Designing a nanobody against the RecU resolvase

The surface covered by this nanobody (VHH) has two main parts. One is a largely hydrophobic patch, where phenylalanines from a helix lie beside residues from several strands. The other is the loop that ends the target chain, which offers both side chains and backbone groups to a partner. The target is the Holliday junction resolvase RecU from Burkholderia, or possibly one domain of it.

Target sequence: MSIVWKDAESEFESFFAPFGKRAHVQRLTDTAYVRGSTGRAASFKDAQPSDYIITLEGTTFYAEVKSTQSEPSFPFSMIKKSQWAAARMVTAAGGHYRFYIRRETTKRWYVVPAVVFITHTAKSIRWHEIDGYLI

Starting nanobody: QVQLVESGGGLVQAEGSLRLSCLVSGDIPSNSSKGWYRQAPGKQREFVARITSDGSIAYADSVRGRFTISKDNSKKTLYLQMGSLQPEDTAVYYCRLAFVPEYWGQGTQVTVSS

Predicted starting complex, target first:
Amino acid sequence: MSIVWKDAESEFESFFAPFGKRAHVQRLTDTAYVRGSTGRAASFKDAQPSDYIITLEGTTFYAEVKSTQSEPSFPFSMIKKSQWAAARMVTAAGGHYRFYIRRETTKRWYVVPAVVFITHTAKSIRWHEIDGYLI
Amino acid sequence: QVQLVESGGGLVQAEGSLRLSCLVSGDIPSNSSKGWYRQAPGKQREFVARITSDGSIAYADSVRGRFTISKDNSKKTLYLQMGSLQPEDTAVYYCRLAFVPEYWGQGTQVTVSS
Repeated sequence: MSIVWKDAESEFESFFAPFGKRAHVQRLTDTAYVRGSTGRAASFKDAQPSDYIITLEGTTFYAEVKSTQSEPSFPFSMIKKSQWAAARMVTAAGGHYRFYIRRETTKRWYVVPAVVFITHTAKSIRWHEIDGYLI
Repeated sequence: QVQLVESGGGLVQAEGSLRLSCLVSGDIPSNSSKGWYRQAPGKQREFVARITSDGSIAYADSVRGRFTISKDNSKKTLYLQMGSLQPEDTAVYYCRLAFVPEYWGQGTQVTVSS
């Protein structure tokens, strides 16, 4: 059988199926609304911190899903400013922020803690530099 | 739930050897990747070695040729055989299960004296 997941986010979500009710997968594509400073509710469109918030067996983390044909590196230009900001703030607070990256040339996934990208000084990271995070 | 428990750390003289073990328990997806990472005082956690579900092995350059990762699926145990140990290998060593979220063990201290 040669069924290939075309949508990286659909394949990502399928990873949680074996956990059943022990996993809650929340996609963050909707606009968040916040109460305004005037004492009345106000609606604002805010950039999302990540594609998902996941709770698995009591641990909650942010998950950003990316995919690319790029070789030999994953380009950091794929990461939005809001996502960088969230990754830095969550990590500094002791929380968990993870990048789930499908390398389209191999269809293999890397699960990379945000600190690895935050502390990397170049504008991209070679696939072999994150080979330890291949799943 | 998934749990990872490291053991086998300790104090060893330079050029010595240690074998670390990581017992993995819980409902684990068959395509999970397993690995070892380490953190020295004042440094960031760094990759040491990993083995994927299909048996692909990678090592950090700093340990290639000195360390060997292996697994025993029947015992649900991941191993790291560490040889030719140097003071620079002193760190807390962590077992990691990398799949959906990563799972980490509590760490085991390895101290290499000169």

Every structure and binding effect described here is predicted by computation, not measured. Residues are numbered sequentially along each chain, with no antibody numbering scheme.

At the start, the binder's CDR3 lies on the patch, against target Phe15, Phe16, Leu56, Phe61, Arg98 and Tyr100. CDR1, CDR2 and part of the framework meet the terminal loop, Asp131 to Ile135. Each candidate carries one mutation and is compared with the parent, the best design up to that point.

1. The first candidate has tyrosine in place of Thr52, a CDR2 residue that rests against target Leu134. The mutation is predicted to diminish binding. The complex cannot be modelled reliably, so there are no new contacts to interpret. The large ring may be hard to accommodate in this parent.

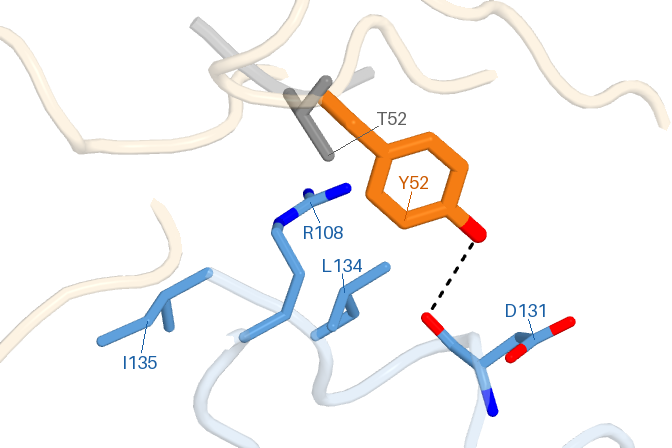
Tyrosine in place of Thr52 near target Arg108, Asp131, Leu134 and Ile135, with the old side chain gray, the new one orange and target residues blue. Only one of the repeated predictions is pictured each time, with dashes for its possible hydrogen bonds; the text counts only contacts that most of the models share.

2. Next comes glutamate in place of Arg50 in CDR2. The arginine forms a salt bridge with target Asp131, hydrogen bonds to its backbone and lies against Gly132 and Leu134. This candidate comes out behind in the prediction. Its placement is uncertain, but glutamate lacks arginine's reach and hydrogen bond donors, and would probably repel Asp131.

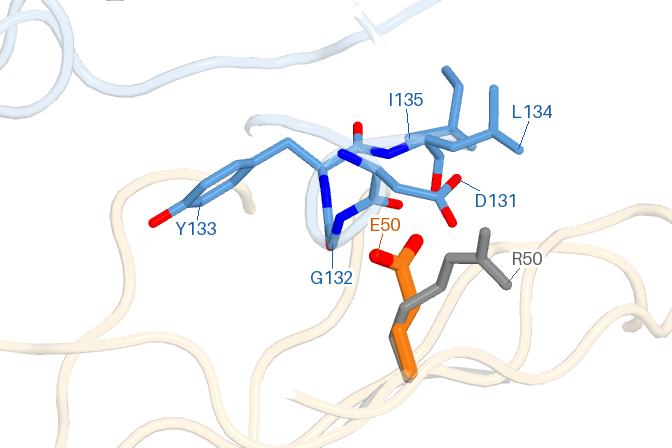
Glutamate in place of Arg50, overlaid on the parent's pose, with target Asp131 to Ile135.

3. Lysine in place of Arg50 keeps a positive charge at the position facing target Asp131, Gly132 and Leu134. It is expected to reduce affinity, and no dependable binding geometry emerges. Charge alone therefore seems insufficient. Arginine's flat guanidinium group may pack and donate hydrogen bonds in ways that lysine's amine cannot.

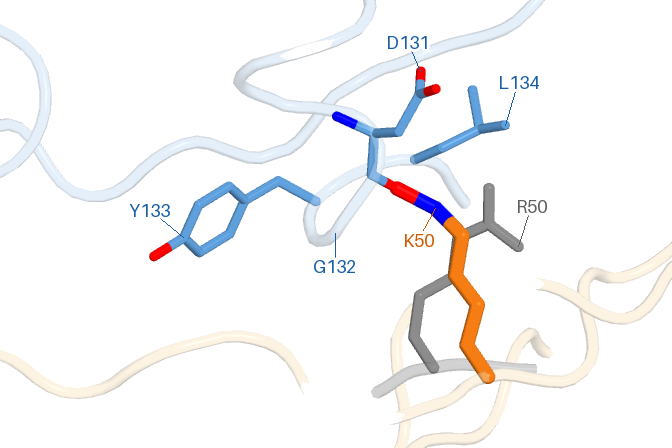
Lysine in place of Arg50, with target Asp131 to Leu134.

4. In CDR1, glutamate in place of Asp27 lengthens an acidic side chain that only grazes target Arg22. Predicted binding is essentially unchanged. The glutamate makes no lasting contact, which suggests that this position contributes little with either acid.

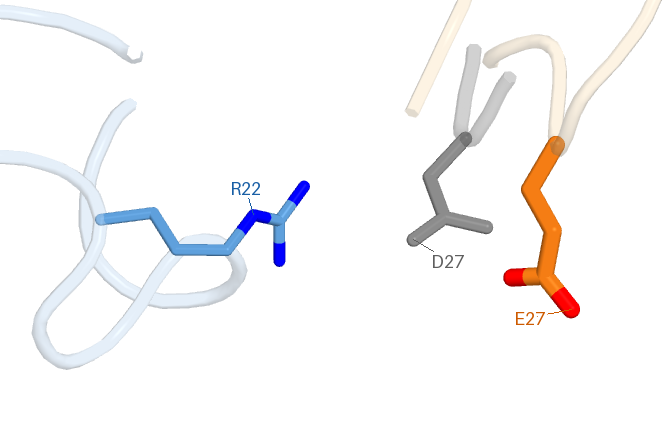
Glutamate in place of Asp27, with target Arg22.

5. Also in CDR1, leucine in place of Pro29 changes a residue that brushes target Phe19. The mutation is predicted to diminish binding, and the binder's position becomes uncertain. So light a contact does not explain the loss; proline may instead help to hold the loop's shape.

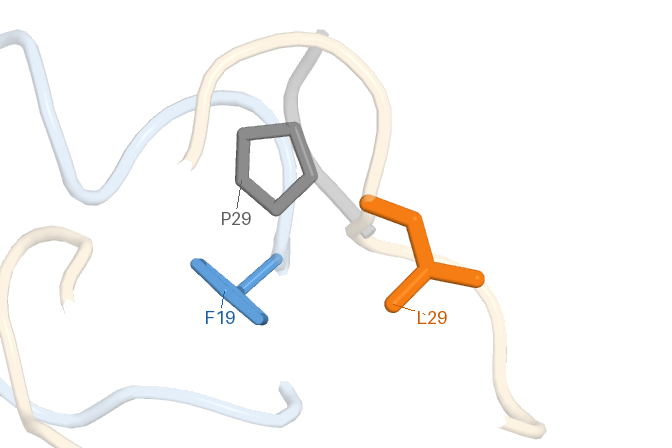
Leucine in place of Pro29, overlaid on the parent's pose, with target Phe19.

6. Glutamate in place of Arg96 reverses a charge in CDR3, where the arginine hydrogen bonds to the backbone of target Val111 and lies against Tyr133. Affinity is expected to fall. No trustworthy arrangement of the complex is found. A plausible reason is that backbone carbonyls need a hydrogen bond donor, which a carboxylate cannot supply.

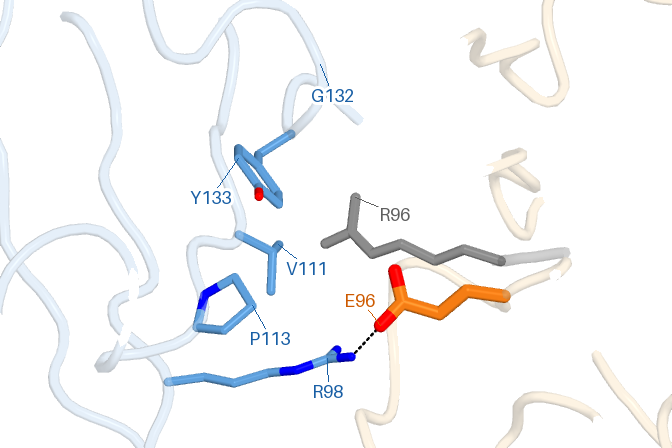
Glutamate in place of Arg96, with target Arg98, Val111, Pro113, Gly132 and Tyr133.

7. Further along CDR3, this candidate has isoleucine in place of Pro101, which sits against target Leu56 and Phe61. The mutation is predicted to boost binding, and the candidate becomes the parent. Ile101 keeps both contacts and also reaches target Arg98. Elsewhere, binder Arg50 gains packing against Asp131, while binder Arg96 loses its hydrogen bond to Val111. The branched side chain probably fills this hydrophobic site more fully than proline does.

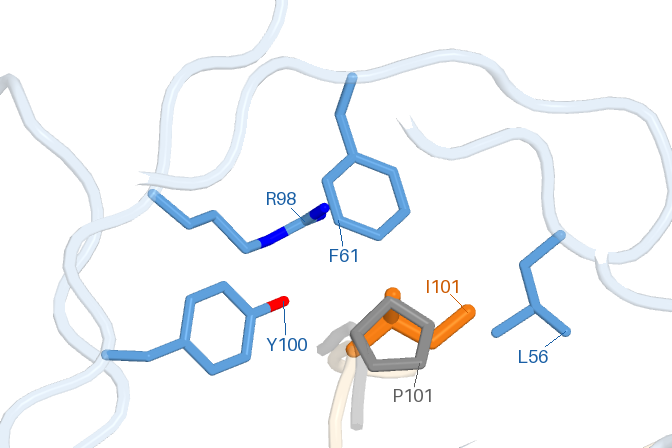
Isoleucine in place of Pro101, with target Leu56, Phe61, Arg98 and Tyr100.

8. Tyrosine in place of Asp54 alters a CDR2 residue that forms a salt bridge with target Arg108. The prediction puts it about level with the parent, which is retained. The ring now lies against Arg108, and binder Ala58 loses a contact with target Asp131. Aromatic packing on the arginine appears to be worth about as much as the charge pair it replaces.

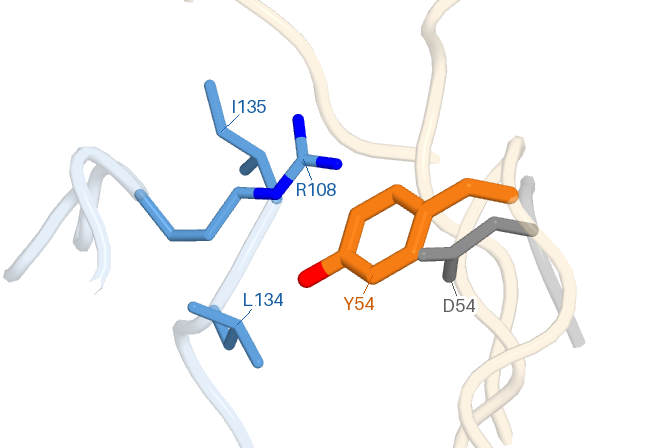
Tyrosine in place of Asp54, with target Arg108, Leu134 and Ile135.

9. Leucine in place of Ser33 enlarges a CDR1 residue that hydrogen bonds to the backbone of target Leu134 and touches Ile135. In the prediction this candidate falls behind, with no well-defined docking. Leucine has no hydroxyl for that hydrogen bond, and its bulk may crowd the terminal loop.

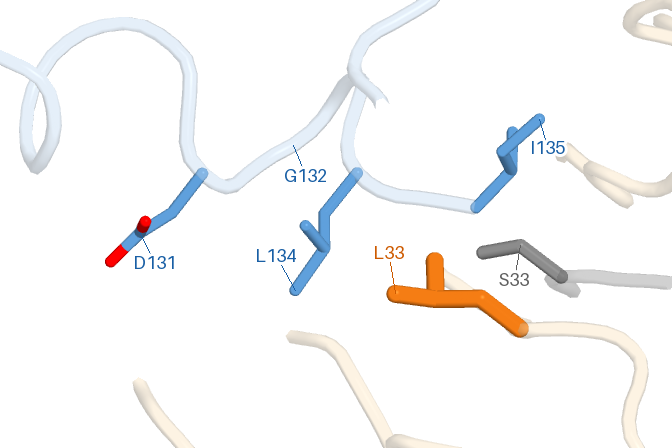
Leucine in place of Ser33, with target Asp131, Gly132, Leu134 and Ile135.

10. Glycine in place of Arg50 removes the side chain altogether. In the current parent, the arginine hydrogen bonds to the backbone of target Asp131 and rests against Asp131, Gly132 and Leu134. The mutation is expected to reduce affinity, and the modelled complex is unreliable. Together with the glutamate and lysine results, this suggests that arginine's particular length and shape help to seat the terminal loop.

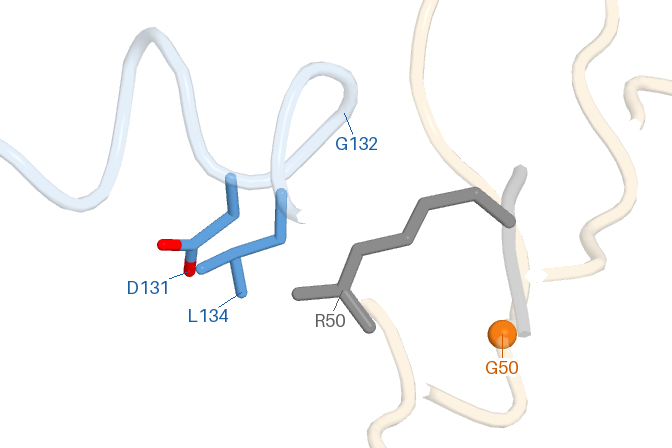
Glycine in place of Arg50, with target Asp131, Gly132 and Leu134.

11. Back in CDR3, leucine in place of Ala98 extends a residue that has only a glancing contact with target Ile135. This is predicted to boost binding greatly, and the candidate becomes the parent. Leu98 nestles against target Val111, Tyr133 and Ile135, while binder Arg96 gives up its contact with Tyr133. Alanine probably leaves a hydrophobic hollow unfilled, and leucine occupies it, touching the strand and the terminal loop at once.

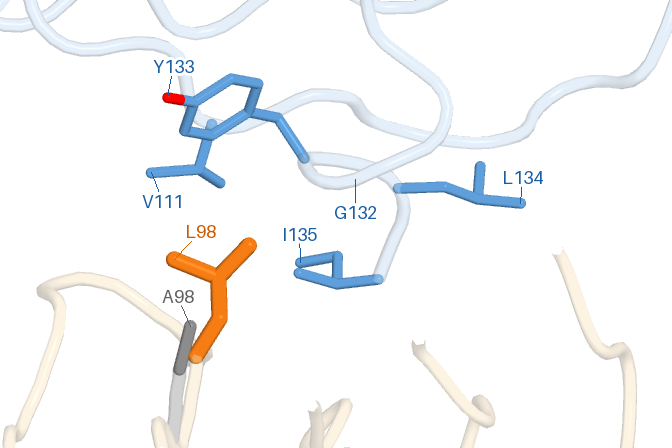
Leucine in place of Ala98, with target Val111 and Gly132 to Ile135.

12. Arginine in place of Ile57 puts a charge at a CDR2 position that has no consistent contact with the target. Expected affinity hardly moves, and the parent stays. The arginine finds no partner either, so the position probably lies outside the interface.

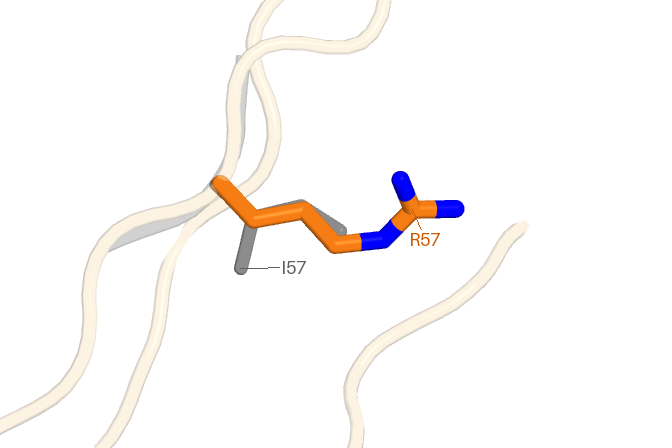
Arginine in place of Ile57, with no target residue close enough to be drawn.

13. The next mutation is valine in place of Glu102 in CDR3. This glutamate pairs with target Arg98 in the starting design, but in the current parent it only skims Pro113 and Tyr133. The candidate comes out behind in the prediction. Valine holds no stable contact, although binder Thr52 gains one with target Ile135. These contacts do not account for the loss; a longer-range attraction to target Arg98 is one possibility.

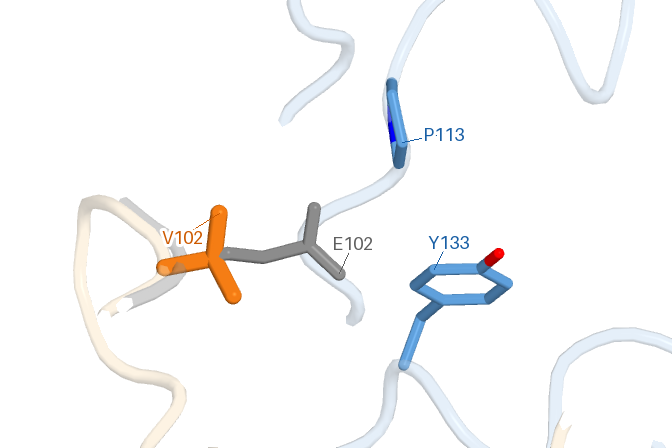
Valine in place of Glu102, with target Pro113 and Tyr133.

14. Tyrosine in place of Leu98 puts an aromatic ring where the leucine meets target Val111, Tyr133 and Ile135. It is expected to reduce affinity sharply. Yet Tyr98 touches the same residues and adds a hydrogen bond to the Val111 backbone, and binder Tyr103 gains one to target Glu57. Binder Ser33, however, loses its contact with Ile135. The ring may be too large and rigid for a hollow that leucine fits, displacing the terminal loop. Extra hydrogen bonds need not make up for a poorer fit.

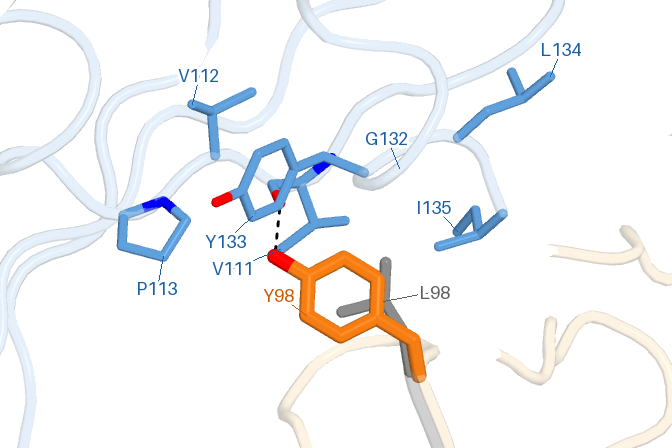
Tyrosine in place of Leu98, with target Val111 to Pro113 and Gly132 to Ile135.

15. Tyrosine in place of Thr52 returns, now in a parent carrying Leu98 and Ile101, where the threonine still rests against target Leu134. This time it is predicted to boost binding, and it is kept. Tyr52 retains the Leu134 contact and hydrogen bonds to the backbone of Asp131. Binder Ser53 gains hydrogen bonds to the Ile135 backbone, and binder Asp54 packs against Arg108. In exchange, binder Phe47 leaves Gly132, and Arg50 loses its Asp131 hydrogen bond and its Leu134 contact. Tyrosine thus seems to take over part of the arginine's role. The contrast with candidate 1 suggests that this rearrangement pays only once CDR3 is more firmly anchored, though the separate roles of Leu98 and Ile101 are untested.

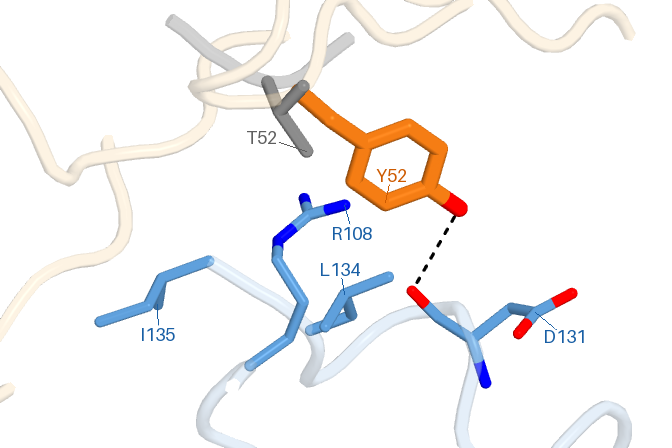
Tyrosine in place of Thr52, with target Arg108, Asp131, Leu134 and Ile135.

Candidate 15 is the best design overall, combining Tyr52, Leu98 and Ile101. It comes out far ahead of the starting nanobody in the prediction, and its interface is modelled with confidence.

Final nanobody: QVQLVESGGGLVQAEGSLRLSCLVSGDIPSNSSKGWYRQAPGKQREFVARIYSDGSIAYADSVRGRFTISKDNSKKTLYLQMGSLQPEDTAVYYCRLLFVIEYWGQGTQVTVSS

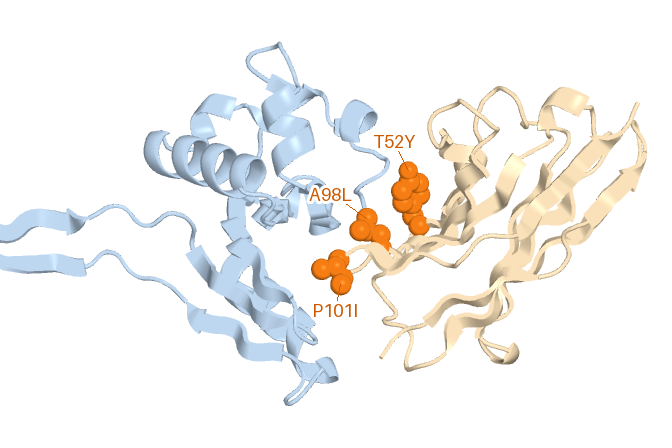
The whole final complex, with the target pale blue, the binder pale orange and the side chains that differ from the start as orange spheres.

On this target, the predictions favor a hydrophobic CDR3 with closely fitted side chains. Binder position 98 is best served by leucine against target Val111, Tyr133 and Ile135, and position 101 by isoleucine against Leu56, Phe61 and Arg98. Between them, binder Phe99 and Val100 cover the helix phenylalanines, and Val100 makes a backbone hydrogen bond to target Tyr100, though neither position is varied here.

Along the target's terminal loop, the predictions favor hydrogen bonds to the backbone, supplied by binder Ser33, Ser53, Arg96 and, once CDR3 is well packed, Tyr52. Arginine is preferred at binder position 50, while position 54 accepts aspartate or tyrosine opposite target Arg108. The mutations tried at 27 and 57 make little difference. The predictions argue against glutamate, lysine or glycine at 50, glutamate at 96, leucine at 29 or 33, valine at 102 and, most strongly, tyrosine at 98.